Side-chain recognition between a minibinder and a Christiangramia porin

The starting design was a 72-residue minibinder with three helices, set against a porin family protein from an unclassified Christiangramia.

Target sequence: MFKRLFFTSLFMILSYYAHAQQFSYGPKIGLSLSTISAEDNGTFTSRVGFTAGLMAEIKLSEKFSLQPEALYSMQGAKASNDYFIYDNGLEFENVIVKLDYINFPILAEYYITPKLSAQFGPQLSLLVNSKLELDFTYEGGTQFRSNSIDEQIRDMDFGLSGGFEYILDNGILFNLRYNLGLRDFVLAADGGLQGDNKNNVIQLSVGYKF

Starting binder sequence: QLLFMKGVKNRFMRRPLARMYLDIMREIYREENPDLSDEEIEEIIEELKRYLERLLDELDREYERERRERRR

Computed backbone of the complex, before any changes:
Amino acid sequence: MFKRLFFTSLFMILSYYAHAQQFSYGPKIGLSLSTISAEDNGTFTSRVGFTAGLMAEIKLSEKFSLQPEALYSMQGAKASNDYFIYDNGLEFENVIVKLDYINFPILAEYYITPKLSAQFGPQLSLLVNSKLELDFTYEGGTQFRSNSIDEQIRDMDFGLSGGFEYILDNGILFNLRYNLGLRDFVLAADGGLQGDNKNNVIQLSVGYKF
Amino acid sequence: QLLFMKGVKNRFMRRPLARMYLDIMREIYREENPDLSDEEIEEIIEELKRYLERLLDELDREYERERRERRR
């Protein structure tokens, strides 16, 4: 009885330390450069935003890990052309589509070297808010407007996330990430094709793994 | 004549921009016509809304015809 209990306890203690060495986690912050690809004739320029959140790494082997993340991400795009409405001097400028998500990528991570890894996997995105913003000018006065467009945007997006991560011995890391939205984020409630509007995001981040 | 309807190349933005235009026009009409009731202003805005919706529907139909022709 005592020998079995001792060996069972030792095995559980050793398993705990092995699992603790196979698991790391930490924060990440960065810049996002997002745009919208669309089927129609319109073009977008990039919106600069930030991303911040948490990552966890589960080491499955010497070179292979699983890395789930949860990231707030400022996405969307600027319209490449100013849009104008001429009605008694009314004019629109600086049109921005804002689409803010919480992204949940689940990445397979392969260590090309002990410090450099490649990452790839699916991503689920949940819409936090969406806005259309612009400046309008009327009779020489300029005013800002920001309207919610949540009712026209899907609550969930699905995509692919991939990139590279370089981690230092002290736990500081640098990450370059590409996120490719695979769904038209516009609800089809208006009947018929509205174009095929998909999110595209580049992210450059700094993080720390404990 | 609403230039933004024909100049809005990103089609998904046309209806959100039209709604924002209507909101702004409601404010402008209210300021320029203090003697009108809120209900009278809403009647004017509702007529403008119906006109814009017909215009947007026609632009959608025009896009679908052009898209079919490009796929040939």

The binder's second helix supplied most of the interface. Its Phe12 lay among target Phe44, Val97, Phe185, Val186 and Asn197, while its Leu17, Met20, Tyr21 and Ile24 covered a hydrophobic surface that included target Leu90, Phe92, Leu132, Leu134 and Phe136. The first helix leaned on the target loop around Tyr86, and the third reached target Glu39.

All structures and outcomes here were computed, and none was confirmed by experiment. Each set of edits was made to the best binder so far, called the working design, and judged against it.

1. The first design changed glutamine 1 to glycine and arginine 19 to leucine. Gln1 had no steady partner, and Arg19 grazed target Glu151 and Gln152. Put simply, the pair was predicted to make the binder stick more tightly, and this became the working design. Gly1 brushed target Asp87, and Leu19 brushed target Asn147 and Gln152. Binder Asn10 gained a hydrogen bond to target Asp40 while binder Arg11 lost one, so the contacts offered no clear explanation.

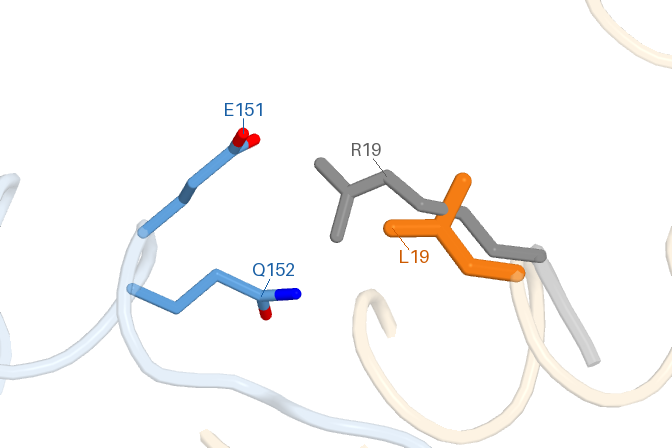
Arginine 19 to leucine beside target Glu151 and Gln152, with the old side chain gray, the new one orange and target residues blue. Here and below, any dashes link polar atoms that lie close in one sampled model; the description keeps to bonds found in a majority of the models.

2. Next came phenylalanine 4 to glutamine, arginine 15 to alanine, aspartate 23 to glutamine and glutamate 27 to tryptophan. Phe4 and Arg15 had rested on target Ile85 and Gln152, respectively; Asp23 had hydrogen-bonded to target Asn147, and Glu27 had paired with target Arg145. The edits weakened predicted affinity. Gln23 kept the hydrogen bond and Trp27 lay against target Phe136, Tyr138 and Gln143, but this may not have repaid the lost salt bridge and looser packing at positions 4 and 15.

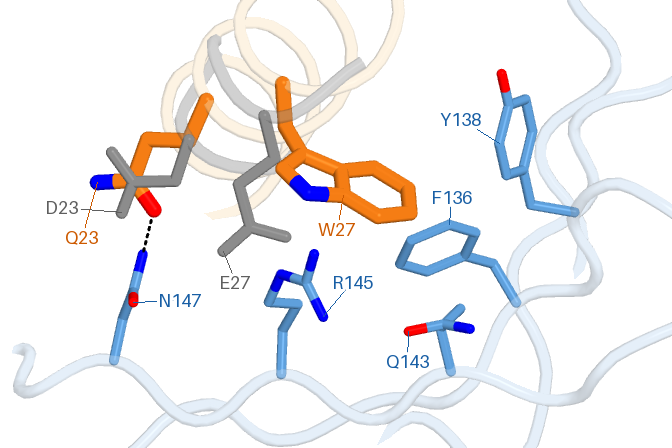
Glutamate 27 to tryptophan and aspartate 23 to glutamine, with target Phe136, Tyr138, Gln143, Arg145 and Asn147.

3. This design changed asparagine 10 to aspartate and arginine 11 to lysine. Asn10 had hydrogen-bonded to target Asp40 and Asn197, and Arg11 to the backbone of target Leu193. With both edits in place, binding was expected to decrease. Asp10 bonded instead to target Thr43 and Tyr83, and Lys11 formed a salt bridge with target Asp40. The original hydrogen bonds may have suited these loops better than their replacements.

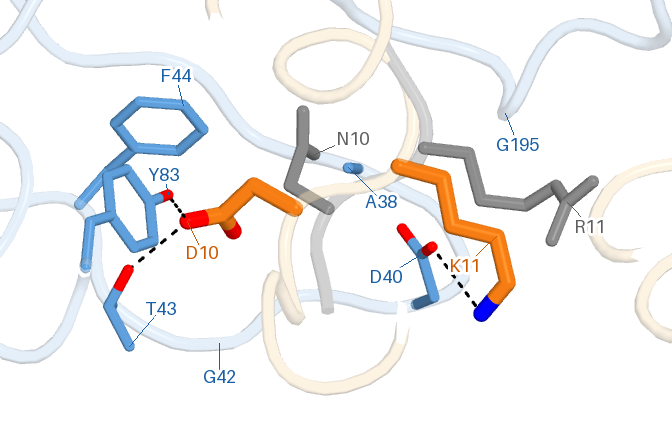
Asparagine 10 to aspartate and arginine 11 to lysine, with target Asp40, Thr43, Phe44 and Tyr83.

4. The edits were leucine 3 to glutamate, lysine 9 to proline, methionine 13 to leucine and aspartate 23 to serine. Leu3 by now had no steady partner, and Lys9 grazed target Asp40 and Thr43. Met13 lay on target Phe44 and Val97, and Asp23 bonded to target Asn147. In short, the modelled binder held more tightly, and it became the working design. Leu13 kept Phe44, Glu3 remained free, and Pro9 and Ser23 touched only lightly. Binder Arg11 and Asp60 gained hydrogen bonds to target Asp40 and Gln194, respectively. Proline may have steadied the binder's loop, though no edit could be credited alone.

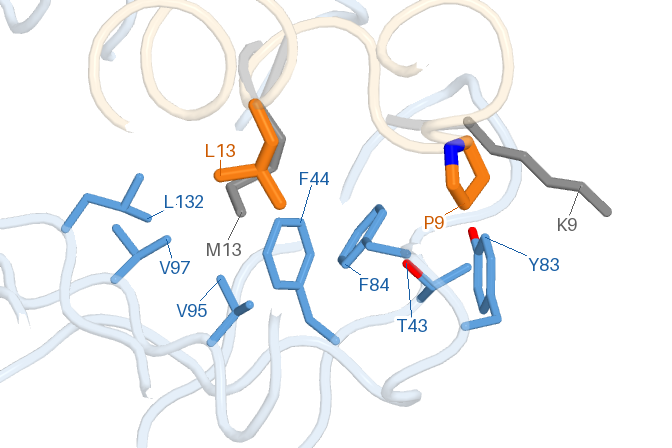
Methionine 13 to leucine and lysine 9 to proline, with target Thr43, Phe44, Tyr83 and Val97.

5. Glycine 7 to asparagine was paired with methionine 20 to alanine. Gly7 had no lasting contact, whereas Met20 reached target Leu132, Leu134, Arg145 and Asn147. Computed affinity weakened. Asn7 found no partner, and Ala20 only skimmed target Leu134 and Asn147. A methyl group probably could not cover the surface that methionine had, although a cost from replacing glycine remained possible.

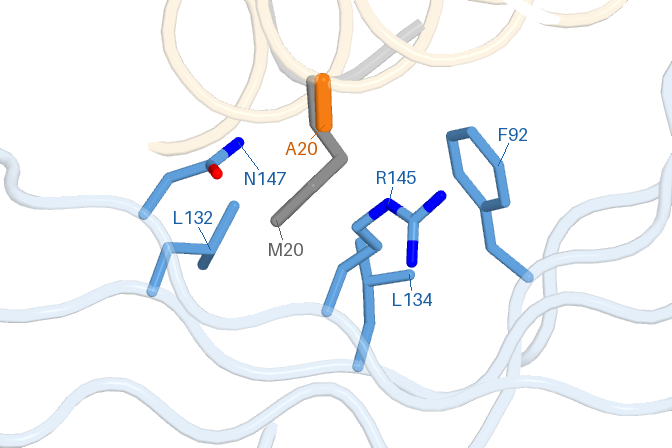
Methionine 20 to alanine, with target Phe92, Leu132, Leu134, Arg145 and Asn147.

6. This design combined phenylalanine 4 to leucine, valine 8 to tyrosine, asparagine 10 to leucine and methionine 25 to serine. On the target, Phe4 had met Tyr86 and Phe92, Val8 had met Phe84, Asn10 had met Phe44, and Met25 had grazed Asn88. Binding was expected to fall far below that of the working design. Leu4 shifted to target Tyr83 and Phe84, Tyr8 moved to target Ala79, Leu10 added target Ile36, and Ser25 bonded to target Asn88. Binder Gly1 and Arg11 lost hydrogen bonds, suggesting that the amino-terminal region sat less well.

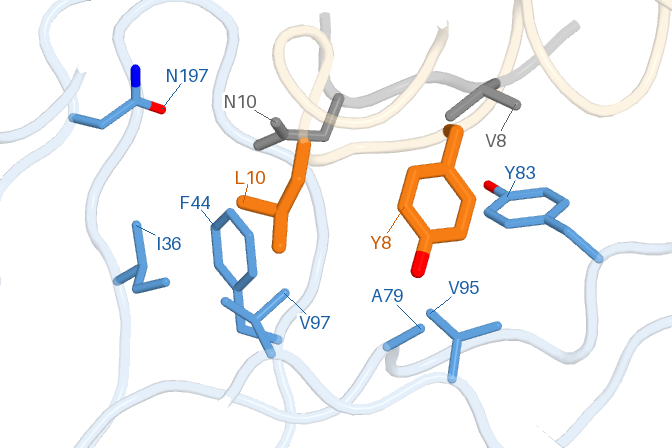
Asparagine 10 to leucine and valine 8 to tyrosine, with target Ile36, Phe44, Ala79 and Tyr83.

7. The edits were glycine 7 to asparagine, valine 8 to isoleucine, arginine 11 to alanine and glutamate 27 to aspartate. Gly7 had been free, Val8 lay on target Phe84, Arg11 engaged target Asp40, Leu193 and Gln194, and Glu27 paired with target Arg145. Put simply, the binder was predicted to stick less tightly. Asn7 and Ile8 had no steady contacts, and Asp27 kept the salt bridge. Ala11 held only target Asp40, so losing arginine's reach to a second loop was a plausible cause.

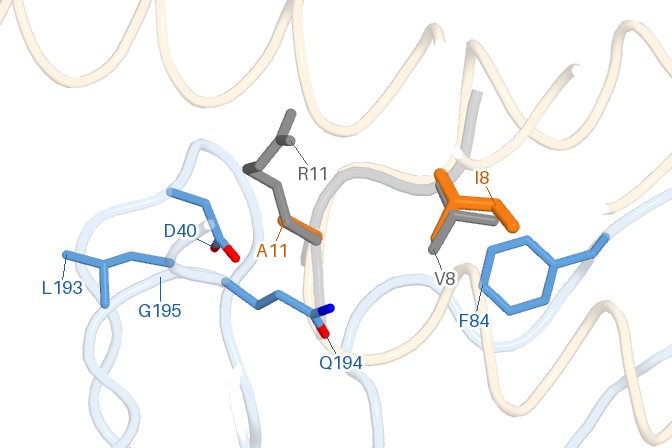
Arginine 11 to alanine and valine 8 to isoleucine, with target Asp40, Phe84, Leu193 and Gln194.

8. Valine 8 to isoleucine and glutamate 27 to aspartate were then made by themselves, at the contacts with target Phe84 and Arg145. They left predicted affinity about as it was and were not kept. Ile8 again lost its contact, and Asp27 again preserved the charge pair. This pointed to the edits at positions 7 and 11 as the source of the previous loss, with the contacts implicating position 11.

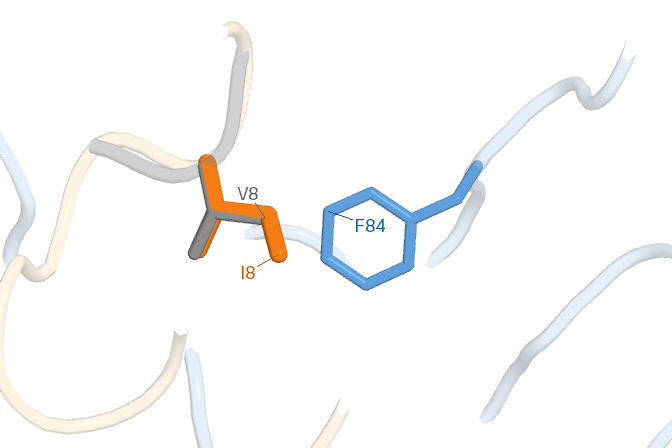
Valine 8 to isoleucine, with target Phe84.

9. This design changed phenylalanine 4 to tryptophan, asparagine 10 to tyrosine, proline 16 to tyrosine and arginine 67 to lysine. In that order, the old residues had touched target Tyr86 and Phe92; Phe44; Ile149 and Gln152; and the Gly191 backbone. Once these edits were made, binding was expected to drop sharply. Both tyrosines added contacts and Lys67 paired with target Glu39, but Trp4 kept only target Tyr86. Binder Arg11 lost contacts with target Asp40, Leu193 and Gln194, perhaps displaced by the added bulk.

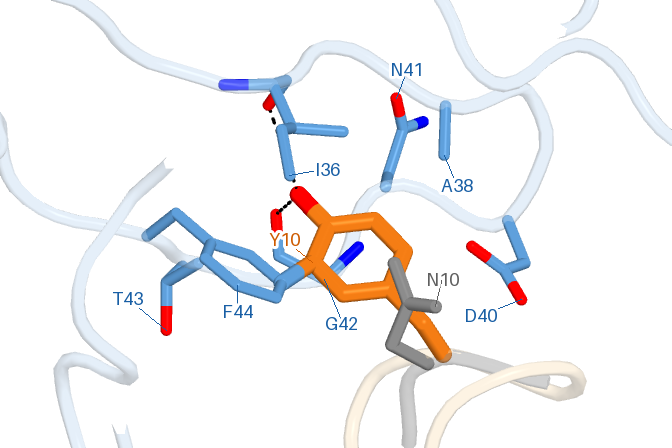
Asparagine 10 to tyrosine, with target Ala38, Asp40, Gly42 and Phe44.

10. Methionine 5 to leucine accompanied glutamate 27 to aspartate. Met5 had no steady partner, and Glu27 paired with target Arg145. The modelled binder stuck about as tightly as before, and the working design stood. Leu5 stayed off the target and Asp27 kept the salt bridge, suggesting again that either acidic side chain would serve.

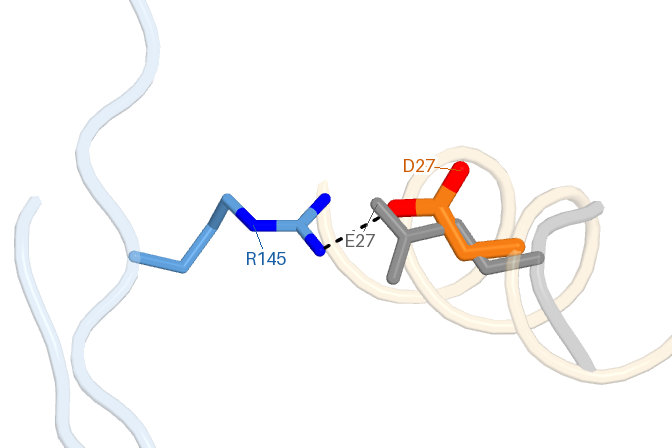
Glutamate 27 to aspartate, with target Arg145.

11. The edits were phenylalanine 4 to aspartate, proline 9 to serine, phenylalanine 12 to leucine and glutamate 32 to leucine. Phe4 had rested on target Tyr86 and Phe92, Pro9 grazed target Asp40 and Tyr83, and Glu32 bonded to target Tyr138. Phe12 sat among target Val97, Ile153, Phe185, Val186 and Asn197. Predicted affinity weakened greatly. Ser9 touched lightly, Leu32 lay on target Tyr138, and Leu12 exchanged target Val97 and Ile153 for Ile36 and Phe44. Asp4 came close to target Asp87, so charge repulsion may have compounded the loss of two aromatic rings.

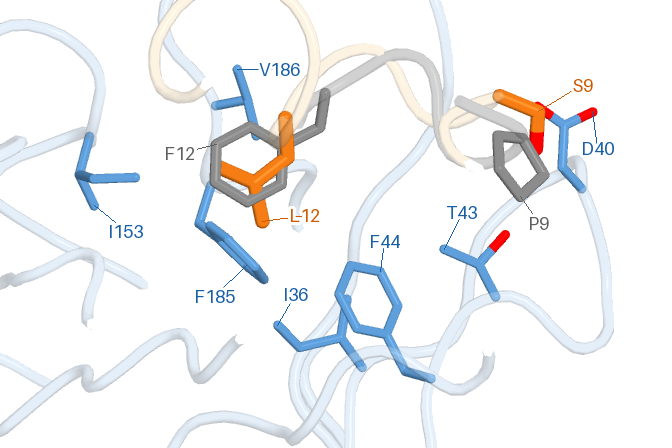
Phenylalanine 12 to leucine and proline 9 to serine, with target Ile36, Asp40, Phe44, Ile153, Phe185 and Val186.

12. Phenylalanine 4 to valine was paired with arginine 11 to lysine. Phe4 had covered target Tyr86 and Phe92, while Arg11 spanned target Asp40, Leu193 and Gln194. Binding was expected to decrease steeply. Both new residues made only glancing contacts, and binder Phe12 lost its backbone hydrogen bond to target Gln194. Valine probably lacked the ring's reach, and lysine kept arginine's charge without its broad hydrogen-bonding group.

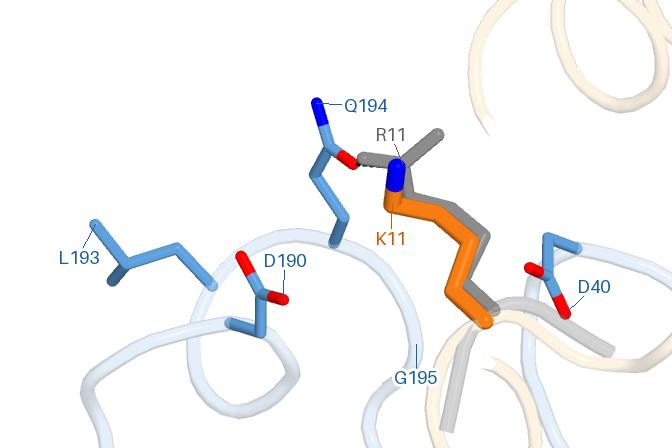
Arginine 11 to lysine, with target Asp40, Leu193 and Gln194.

13. This design changed phenylalanine 12 to isoleucine and aspartate 60 to proline. Phe12 had occupied the pocket around target Phe185, and Asp60 had touched target Leu193 and bonded to Gln194. Put simply, a much looser hold was predicted. Ile12 met only target Phe44, Phe185 and Val186, and Pro60 had no steady contact. The pocket was probably underfilled, and proline may also have disturbed the third helix.

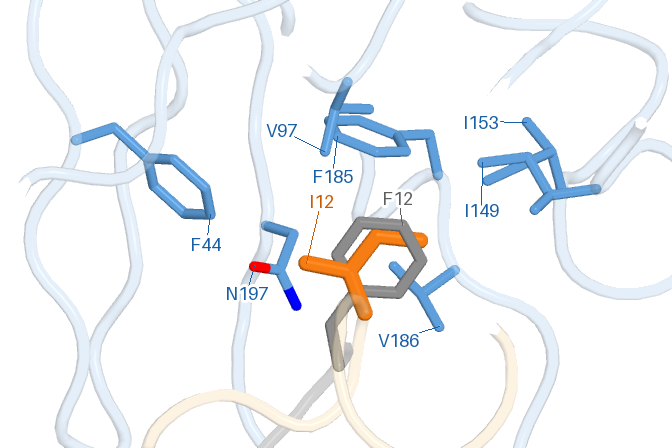
Phenylalanine 12 to isoleucine, with target Phe44, Val97, Ile153, Phe185 and Val186.

14. The edits were phenylalanine 4 to lysine, glutamate 27 to arginine, glutamate 32 to lysine and arginine 67 to aspartate. In that order, the old residues had engaged target Tyr86 and Phe92; Arg145; Tyr138, close to Glu139; and the Gly191 backbone. Computed affinity weakened markedly. Lys4 merely brushed target Tyr86, Arg27 brushed target Gln143, and Asp67 had no steady partner. Lys32 formed a salt bridge with target Glu139, apparently too little to offset these losses.

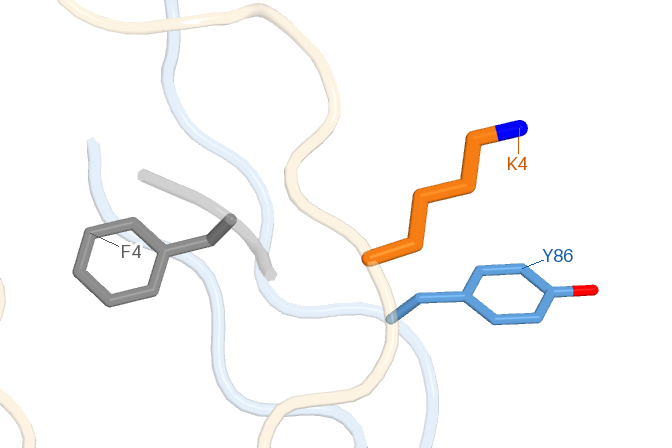
Phenylalanine 4 to lysine beside target Tyr86, with the old binder laid onto the new pose.

15. Phenylalanine 4 to leucine came with leucine 13 to glutamine. Phe4 had lain on target Tyr86 and Phe92, and Leu13 on target Phe44. With this pair, binding was expected to decrease greatly. Leu4 moved to target Asp87, while Gln13 touched target Phe44 and Val97. Lost aromatic packing, a polar amide in hydrophobic surroundings, or both could have been responsible.

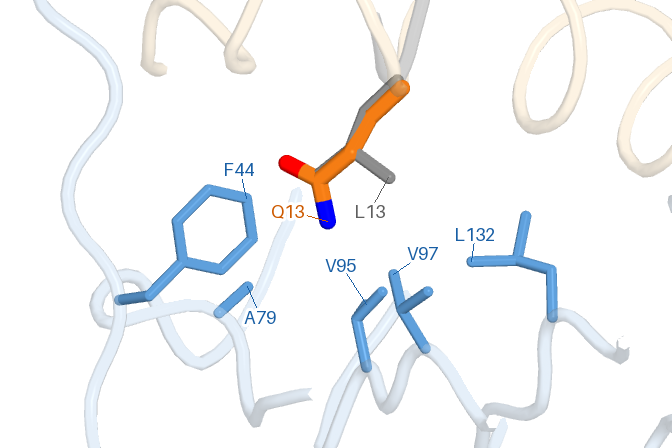
Leucine 13 to glutamine, with target Phe44, Val95 and Val97.

16. This design changed phenylalanine 12 to tyrosine and leucine 13 to phenylalanine. Phe12 had filled the pocket around target Phe185, and Leu13 had touched target Phe44. The binder was predicted to stick far less tightly. Phe13 took over target Val97, Phe185 and Val186, while Tyr12 lay against target Leu193, Gly195 and Asn197. The added hydroxyl or the larger neighbour may have driven residue 12 from its pocket.

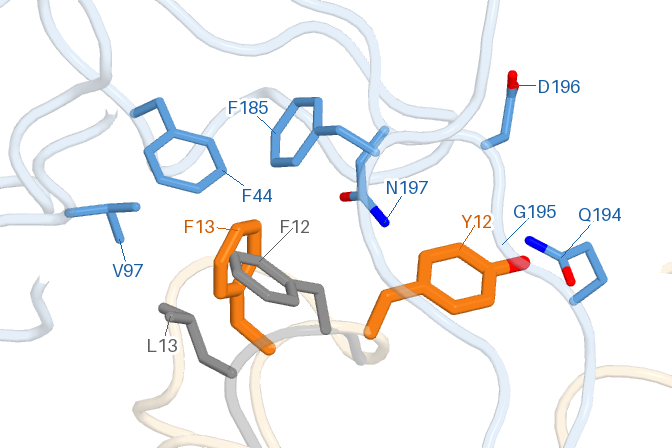
Phenylalanine 12 to tyrosine and leucine 13 to phenylalanine, with target Phe44, Val97, Phe185, Gly195 and Asn197.

The best design overall was the fourth, with a confidently modelled interface and predicted binding far better than at the start. It carried glutamine 1 to glycine, leucine 3 to glutamate, lysine 9 to proline, methionine 13 to leucine, arginine 19 to leucine and aspartate 23 to serine.

Final binder sequence: GLEFMKGVPNRFLRRPLALMYLSIMREIYREENPDLSDEEIEEIIEELKRYLERLLDELDREYERERRERRR

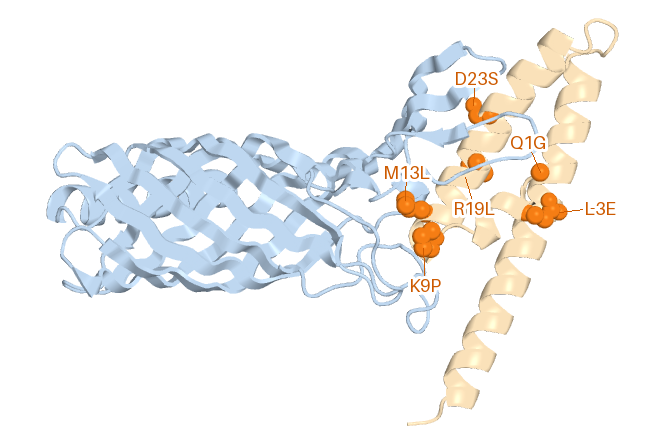
The whole final complex, with the target pale blue, the binder pale orange and side chains that differ from the start as orange spheres.

The predictions favored a binder with phenylalanine at position 4, against target Tyr86 and Phe92, and at position 12, in the pocket around target Phe185. They also favored asparagine at 10, arginine at 11 to span the target's Asp40 and Leu193 loops, leucine at 13, and a long hydrophobic side chain at 20. Because edits always came in groups, each preference remained an inference. Binder Leu17, Tyr21 and Ile24 continued the hydrophobic face but were never varied, and Asp60 and Arg67 tied the third helix to the target loop around Leu193. Position 27 accepted either acid opposite target Arg145, and conservative edits at 5 and 8 were tolerated. The predictions argued against replacing either phenylalanine, even with another aromatic residue, and against exchanging Arg11, shortening Met20, adding bulk at 10 or giving up the negative charge at 27.